Designing an antibody Fv against a DUF2922 domain-containing protein

A phenylalanine on a loop stands out among the mostly aliphatic side chains on one face of the target, a DUF2922 domain-containing protein from Aerococcaceae. The binder is an antibody Fv. All structures and binding effects described here come from computational prediction, and none from a laboratory experiment.

Target sequence: MQETLNLELLFKTEEGKTKKVTIKEPKEDVSSEVAQAALAAIVGADIFFNEDGLDPYAQATGARYVRRAVQDIYQVQA

Starting design: VH: QVQLVQSGAEVKKPGASVKVSCKASGYHFLFYFLHWVRQAPGQGLEWMGYILPILKAAKYNEKFRGKATMTSDTSASTAYMELSSLRSDDTAVYYCARQSSPPHSLAYWGQGTTVTVSS VL: DIVMTQSPSTLSASVGDRVTITCKASQDIKDSLAWYQQKPGKAPKLLISDASNPESGVPSRFSGSGSGTEFTLTISSLQPDDFATYFCQQYFRGLYTFGQGTKLEIK

Predicted complex (target, then binder):
């Protein structure tokens, strides 16, 4: 019974591809307002361009918590 | 309430290094740009760069590239700026400041850390 | 790089005067400009964002105007608490530059 919680920030690149930023062990109290502010800051940042000079964070598409639970039925010993 | 509390004054010899800390509280540390600004005695404000903790990425004023290293520790909600190969003209007050989102101005400032470099 | 040039470098004025401080950008920065007040031994305090947007709690006698390459900070009726150094700062496209500052002194 292993459970992880991630916060995912979702973007489209200038090429129209999906880009995801994953935050492990996030604080669980991120409001919609805070998430929108973070997305806007990343989209407005002039930090990263890919090899073609295109912005990988051209458009924000959302933010979400992703909870994943794994229960092993059988595990091979090393 | 947003607070930025910086580490205490430092006295260093030329050639040494110093690491200034800026502990943030009252907001989600990962999600806001944190800037470093210096002010030499009797001089104006000089932008050094910023870091966005969620991307673990910094942008530097070219004047300070190779001199300053900006990092962050998410678990401690703390940003750091390390200055290497200190010279006497690195003597200044060093401020951290949080960017608003939007506008992208600097609404919240630390109290400043005085770094003095003398032989 | 965008260079910000303030004028004047020093301004002497009396309580009650109207004062104007100018900041000129070396290229078009739209309205991406802030004004700060700094008193000796203190961190700067944000007064105006986006050329003309006052911060909460800033007295109404402070106003900002301009766009493109030329910007002004106006204090309509100078008060004793207003004697300080004022800085403009541009934040167009992720690079930040301060003007050299204007020291406002009592006459």
């Amino acid at each position: 019974m292993q459970e992880t919680l991630n916060l995912e920030l979702l973007f489209k690149t200038e090429e129209g591809k999906t880009k995801k930023v994953t935050i492990k062990e996030p604080k669980e109290d991120v409001s919609s307002e805070v998430a929108q502010a973070a997305l806007a800051a990343i989209v407005g940042a002039d930090i990263f361009f890919n090899e073609d000079g295109l912005d990988p964070y051209a458009q924000a598409t959302g933010a979400r918590y992703v909870r994943r639970a794994v229960q092993d039925i059988y595990q091979v010993q090393a | 309430q947003v607070q930025l509390v910086q580490s205490g004054a430092e006295v260093k010899k030329p050639g040494a290094s110093v690491k200034v800390s800026c502990k943030a509280s009252g907001y989600h540390f990962l999600f806001y740009f944190l800037h470093w600004v210096r002010q030499a005695p009797g001089q104006g404000l000089e932008w050094m760069g910023y870091i966005l903790p969620i991307l673990k990425a910094a942008k530097y004023n070219e004047k300070f590239r190779g001199k300053a290293t900006m990092t962050s520790d998410t678990s401690a909600s703390t940003a750091y700026m390390e200055l290497s190969s200190l010279r006497s003209d690195d003597t200044a007050v060093y401020y951290c400041a949080r960017q608003s989102s939007p506008p992208h101005s600097l609404a919240y400032w630390g109290q400043g850390t005085t770094v003095t470099v003398s032989s | 790089d965008i260079v910000m040039t303030q004028s004047p470098s020093t301004l002497s004025a009396s309580v009650g005067d109207r004062v104007t401080i100018t900041c000129k950008a070396s290229q078009d920065i739209k309205d991406s400009l802030a004004w700060y007040q700094q008193k000796p031994g203190k961190a700067p305090k944000l007064l105006i964002s986006d050329a003309s947007n006052p911060e909460s709690g800033v007295p109404s006698r402070f106003s900002g105007s301009g766009s493109g390459t030329e910007f002004t900070l106006t204090i309509s009726s100078l008060q004793p608490d207003d004697f300080a150094t004022y800085f403009c700062q541009q934040y167009f496209r992720g690079l930040y530059t301060f003007g050299q500052g204007t020291k406002l002194e009592i006459k």

Binder residues are marked HC (heavy chain) or LC (light chain), and unmarked residues belong to the target. Numbering is sequential along each chain. Each variant is built on and compared with the incumbent, the best design so far. The first incumbent is the starting design, which cannot be placed reliably on the target.

Problem: HC L52N/S101D puts an amide in CDR-H2 and an acid in CDR-H3, replacing residues whose contacts are unknown. Is it a gain-of-affinity pair?

Solution: No, it reduces predicted affinity, and the starting design stays. The variant has no dependable binding pose either, so contacts cannot explain the loss.

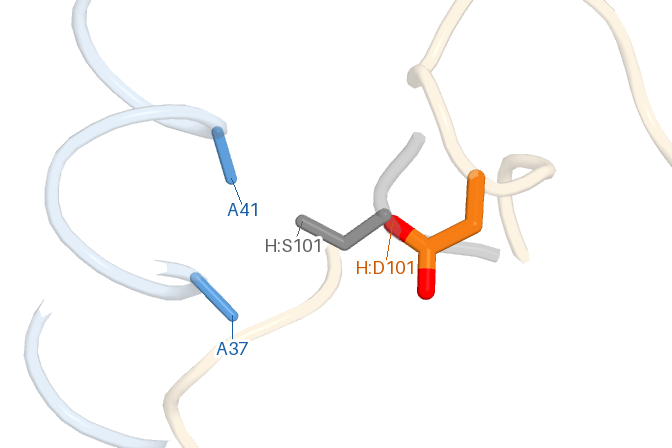
HC S101D is shown with target A37 and A41, with the old side chain gray, the new one orange and target residues blue. In every panel, a dashed line is a polar contact in that particular model; the text follows the consensus of the predictions, so the two can differ.

Problem: HC H28R/F31E replaces two CDR-H1 rings, neither with known target partners, by opposite charges. Would you keep this variant or drop it?

Solution: Drop it; modelled binding suffers. Its placement remains uncertain, and the loss cannot be assigned to either mutation.

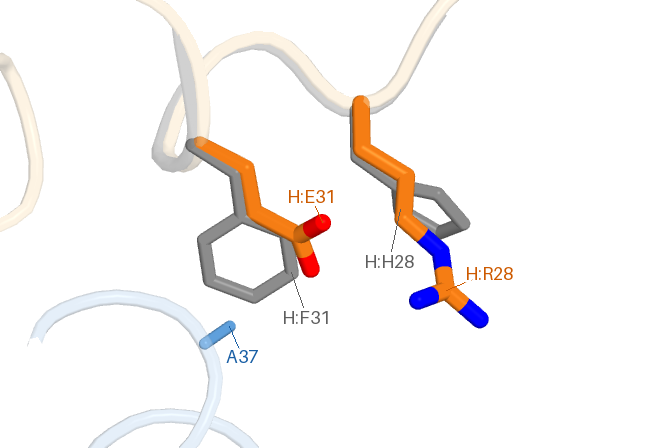
HC H28R/F31E is shown with target A37, the old binder overlaid on the new pose.

Problem: HC S101L adds a hydrophobic side chain to CDR-H3, and LC R93Q removes a charge from CDR-L3. Neither old residue has established contacts. Does the pair raise, lower or preserve binding?

Solution: It roughly preserves predicted binding and is not carried forward. No trustworthy interface emerges.

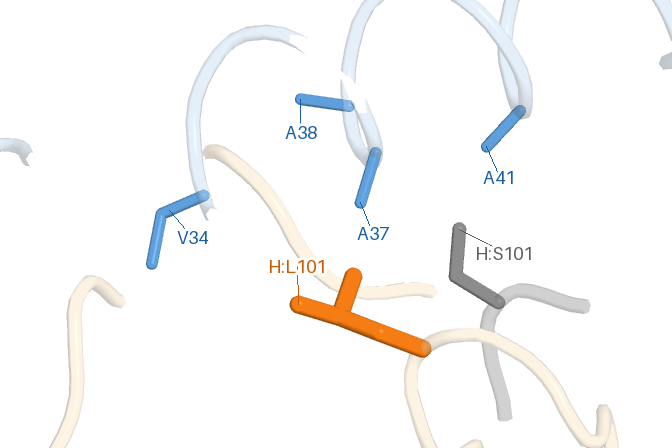
HC S101L is shown with target V34, A37, A38 and A41.

Problem: HC H28D/F31L puts an acid and a leucine in place of the two CDR-H1 rings, whose partners are unknown. Will the binder engage the target more strongly?

Solution: No, about as strongly in the prediction. The pose is still unsettled, and the incumbent stays.

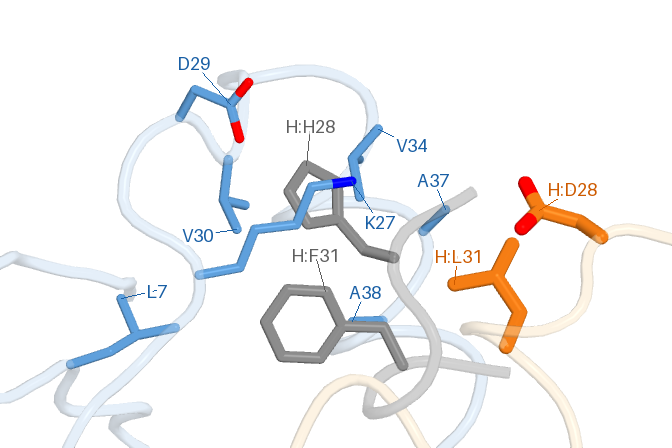
HC H28D/F31L is shown with target residues including K27, V30, V34 and A38.

Problem: HC L52G/S101L removes a leucine from CDR-H2 and adds one to CDR-H3, at positions with no established contacts. What is the verdict: tighter, looser or the same binding?

Solution: Looser, as computed, so it is dropped. Both variants that replace HC L52 with a polar or tiny residue lose ground, which suggests the leucine is useful, but neither isolates it or gives a reliable pose.

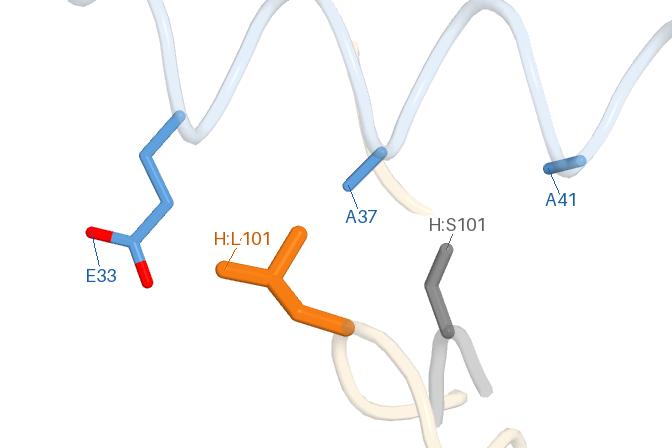
HC S101L is shown with target E33, A37 and A41.

Problem: HC H28M/Y32V exchanges two CDR-H1 rings of undetermined contacts for nonaromatic, hydrophobic side chains. Is this variant a weaker or stronger partner?

Solution: Apparently neither, by prediction. It also lacks a convincing placement, and the starting design remains the incumbent.

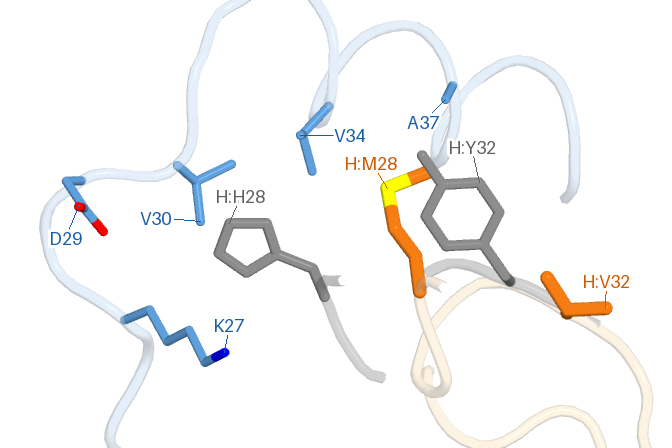
HC H28M/Y32V is shown with target K27, D29, V30, V34 and A37.

Problem: HC H28Y/F31L puts tyrosine and leucine in CDR-H1, again replacing residues whose partners are unknown. Is it a gain-of-affinity pair?

Solution: Yes, predicted affinity improves greatly, and this becomes the incumbent. In a now well-defined pose, HC Y28 hydrogen-bonds to the backbone of K27 and rests against K27 and V30 in a target loop, while HC L31 meets V30 and helix residue A38. The same leucine brings no gain alongside HC D28, so the tyrosine makes the difference between those variants, probably by combining a broad ring with a hydrogen bond. The leucine's own share is unknown.

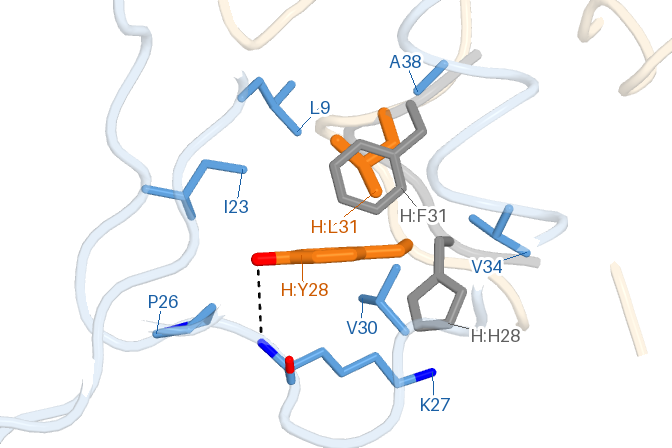
HC H28Y/F31L is shown with target residues including P26, K27, V30 and A38.

Problem: HC Y50F/S101K removes the hydroxyl from a CDR-H2 tyrosine lying against I47 and puts lysine in place of a CDR-H3 serine that grazes A37. Would you keep it or drop it?

Solution: Either way; predicted binding hardly shifts, and the incumbent stays. HC F50 touches A45 and I47, while HC K101 finds no lasting partner. The hydroxyl seems dispensable when the ring remains.

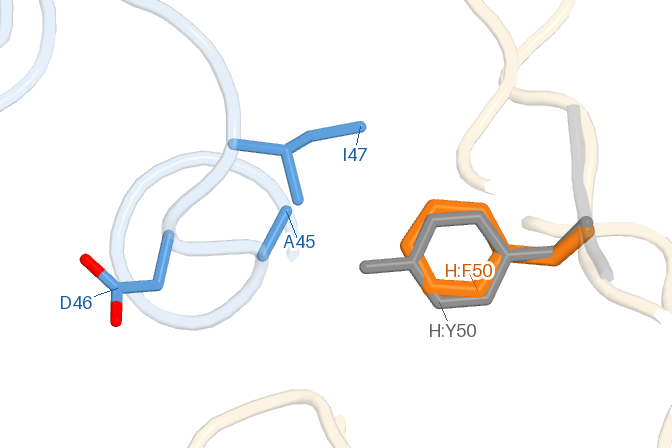
HC Y50F is shown with target A45, D46 and I47.

Problem: HC Y28L replaces the tyrosine that bonds to the K27 backbone and leans on K27 and V30. LC N53S alters a CDR-L2 residue with no stable target contact. Does the pair raise, lower or preserve binding?

Solution: It lowers modelled binding and is discarded. HC L28 touches E28 and V30 but loses K27, and LC S53 stays unengaged. The missing ring and hydrogen bond are the likelier cause, since leucine can supply neither.

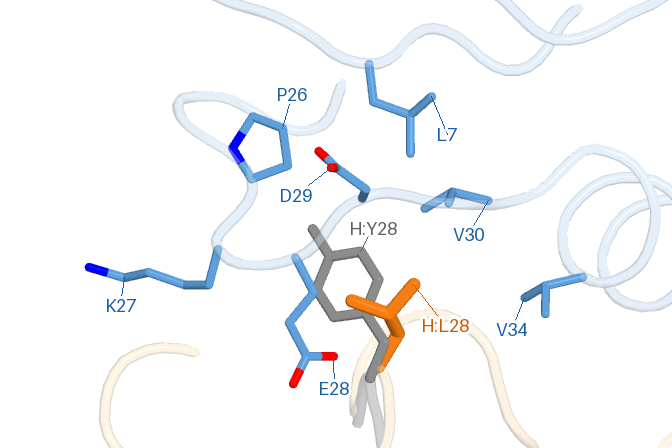
HC Y28L is shown with target residues including K27, E28 and V30.

Problem: HC F33M/I54R changes a CDR-H1 phenylalanine resting on helix residues A41 and A45, and a CDR-H2 isoleucine against strand residues V21 and I23. Will the binder engage the target more strongly?

Solution: No, far less strongly by prediction, and the incumbent stays. The variant loses its defined pose. A charged arginine is plausibly a poor match for those nonpolar strand residues, though the methionine may contribute.

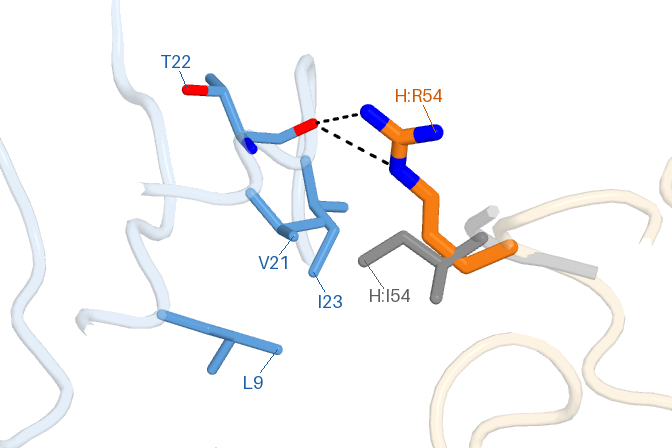
HC I54R is shown with target L9, V21, T22 and I23.

Problem: HC F33N/S101L trades the phenylalanine on A41 and A45 for asparagine, and the serine grazing A37 for leucine. What is the verdict: tighter, looser or the same?

Solution: Tighter, as modelled, and both mutations enter the incumbent. HC N33 only brushes A41, but HC L101 lies along the helix at E33, V34 and A37. Elsewhere, HC L31 gains V34, and HC I54 gains L9 and I42. This wider packing probably outweighs the lost ring. Earlier variants carrying HC S101L show no gain, so any benefit from it may depend on an established pose or on the accompanying mutation.

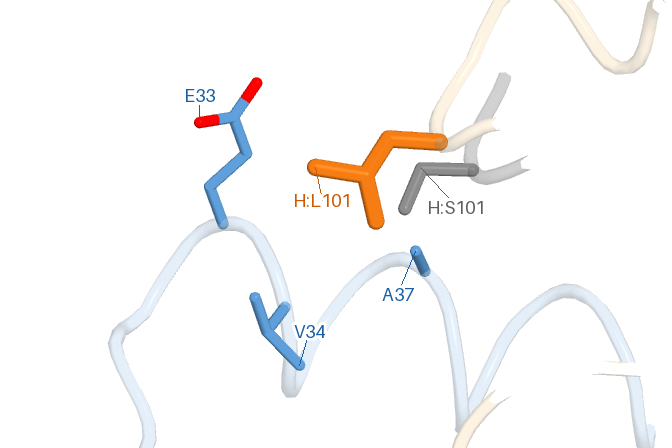
HC S101L is shown with target E33, V34 and A37.

Problem: HC Y28G/L101I removes the side chain that engages K27 and V30, and reshapes the one lying on E33, V34 and A37. Is this variant a weaker or stronger partner?

Solution: Much weaker, the prediction indicates, and it is dropped. No reliable pose survives. Glycine offers none of the tyrosine's side-chain interactions, a likely cause, although isoleucine's branching near the backbone may also fit the helix poorly.

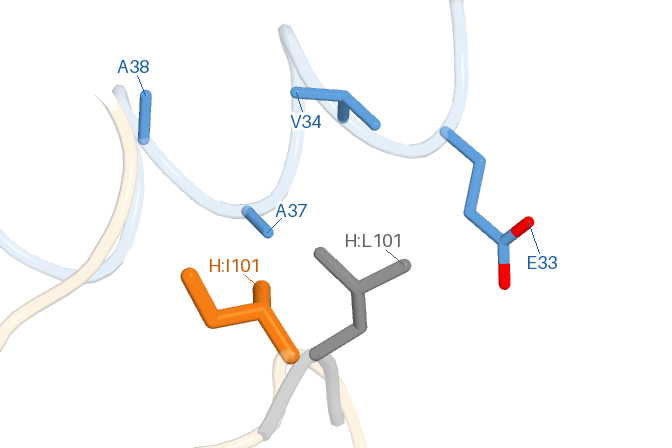
HC L101I is shown with target E33, V34, A37 and A38, the variant overlaid on the earlier pose.

Problem: HC I54L/H104F alters the isoleucine touching L9, V21, I23 and I42, and a CDR-H3 histidine with no persistent target contact. Is it a gain-of-affinity pair?

Solution: Yes, computed affinity improves, and this variant becomes the incumbent. HC L54 retains only V21 and I23, while HC F104 covers A37, A40 and A41. Small alanine side chains leave a shallow, nonpolar helix face that suits a phenyl ring. That new packing is the likelier source of the gain, though neither mutation is tested alone.

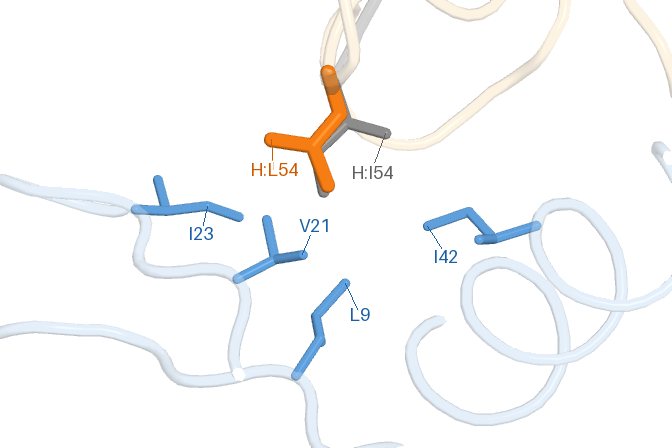
HC I54L is shown with target L9, V21, I23 and I42.

Problem: HC L55Y/F104R enlarges a CDR-H2 leucine nestled among V21, I42, F48 and Y57, and swaps the ring on A37, A40 and A41 for arginine. Would you keep it or drop it?

Solution: Drop it; predicted binding suffers badly, and the pose becomes uncertain. Tyrosine may crowd the hydrophobic cluster, and the alanines offer nothing to balance arginine's charge. Either could be responsible.

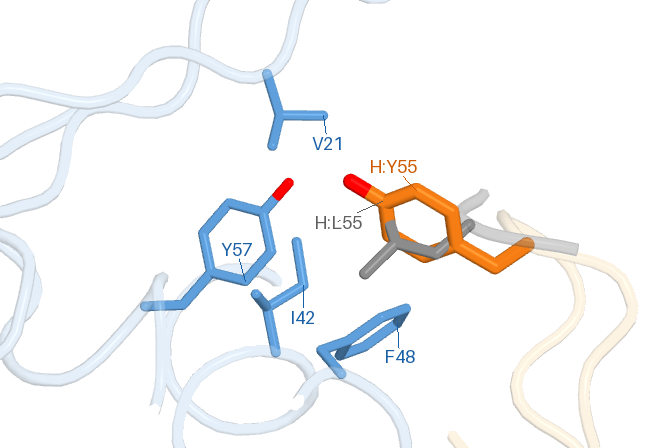
HC L55Y is shown with target V21, I42, F48 and Y57.

Problem: HC Y50R/L54P changes two CDR-H2 residues, a tyrosine that now just skims A45 and the leucine against V21 and I23. Does it raise, lower or preserve binding?

Solution: It sharply lowers expected binding, so the incumbent stays. The variant cannot be placed with confidence. Proline may distort the loop facing the target strand, and arginine may bring a charge too near a nonpolar surface.

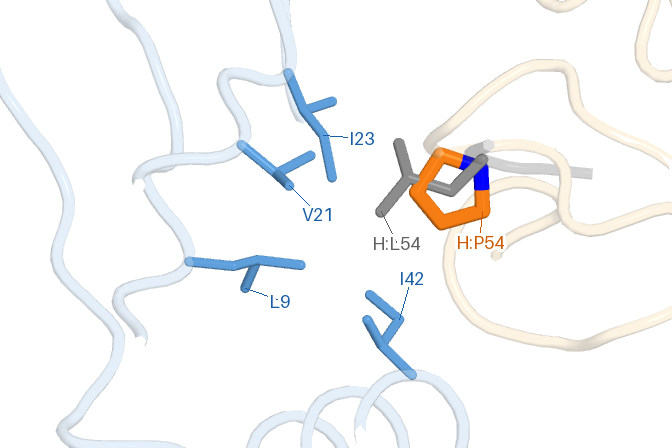
HC L54P is shown with target L9, V21, I23 and I42.

Problem: HC L52I reshapes a CDR-H2 leucine touching I42 and F48, and LC D31N neutralizes a CDR-L1 residue with no regular target partner. Will the binder engage the target more strongly?

Solution: No, about as strongly in the model, and neither mutation is adopted. HC I52 keeps F48 but loses I42, while LC N31 remains unengaged. A similar hydrophobic side chain against F48 seems to suffice.

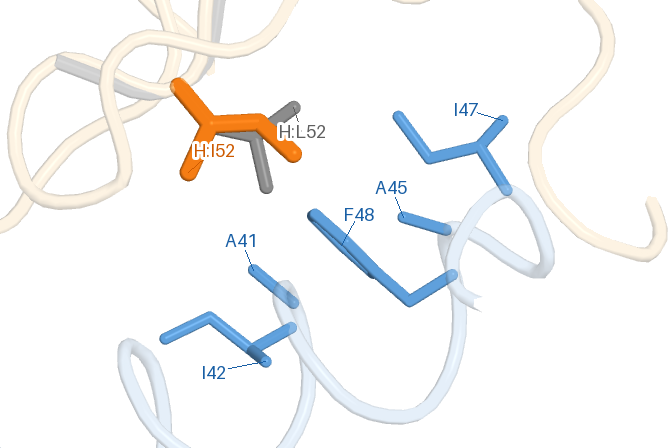
HC L52I is shown with target A41, I42, A45, I47 and F48.

Problem: HC Y28H/A58H restores histidine in place of the tyrosine on K27 and V30, and enlarges a CDR-H2 alanine in glancing contact with I47. What is the verdict: tighter, looser or the same?

Solution: Far looser, by prediction, and the variant is dropped. Its pose is unreliable, as in every design here with HC H28. The shorter ring may not reach the K27 backbone, though crowding by HC H58 cannot be excluded.

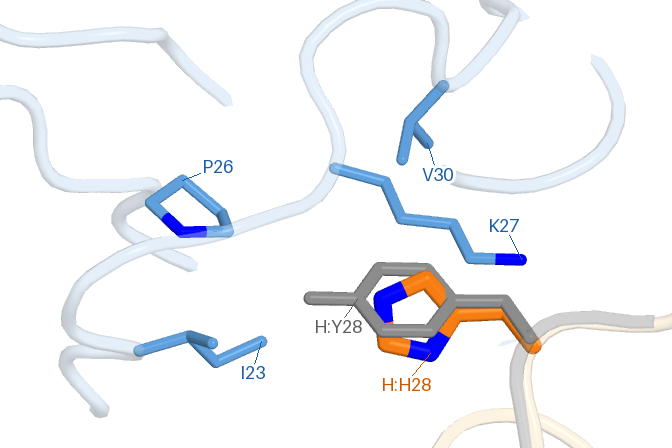
HC Y28H is shown with target I23, P26, K27 and V30, the variant overlaid on the earlier pose.

The best design overall carries HC H28Y/F31L/F33N/I54L/S101L/H104F with an unchanged light chain. It is predicted to bind far better than the start, through a confidently modelled interface.

Final design: VH: QVQLVQSGAEVKKPGASVKVSCKASGYYFLLYNLHWVRQAPGQGLEWMGYILPLLKAAKYNEKFRGKATMTSDTSASTAYMELSSLRSDDTAVYYCARQSLPPFSLAYWGQGTTVTVSS VL: DIVMTQSPSTLSASVGDRVTITCKASQDIKDSLAWYQQKPGKAPKLLISDASNPESGVPSRFSGSGSGTEFTLTISSLQPDDFATYFCQQYFRGLYTFGQGTKLEIK

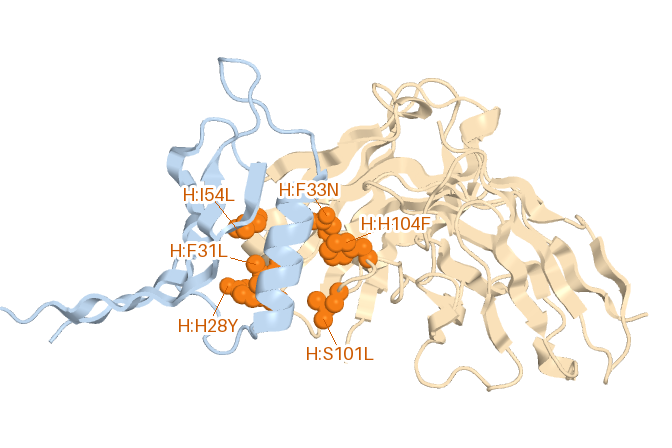
The whole final complex is shown with the target pale blue, the binder pale orange and side chains that differ from the start as orange spheres.

What does this target want from a binder? The predictions favor a largely hydrophobic heavy-chain surface with hydrogen bonds to the target backbone. In CDR-H1, they favor HC Y28, whose ring and hydrogen bond engage the K27 loop, supported by HC L30 on I23, HC L31 on V30, V34 and A38, and HC Y32 on V34.

In CDR-H2, they favor medium aliphatic side chains: HC L52, HC L54 and HC L55 together cover V21, I23, I42, Y57 and the loop phenylalanine, F48. HC A57 also meets F48, while HC K59 bonds to the A45 backbone and lies against I47. In CDR-H3, they favor nonpolar cover for the helix, with HC L101 on E33 and V34, HC P102 on A37, and the ring of HC F104 over the alanines.

Variants containing the conservative HC Y50F or HC L52I are tolerated, and no variant with a light-chain mutation brings a gain. Because mutations come in pairs, individual blame remains an inference, but the predictions argue against replacing HC Y28, against charge at HC L54 or HC F104, against proline at HC L54, and against extra bulk at HC L55.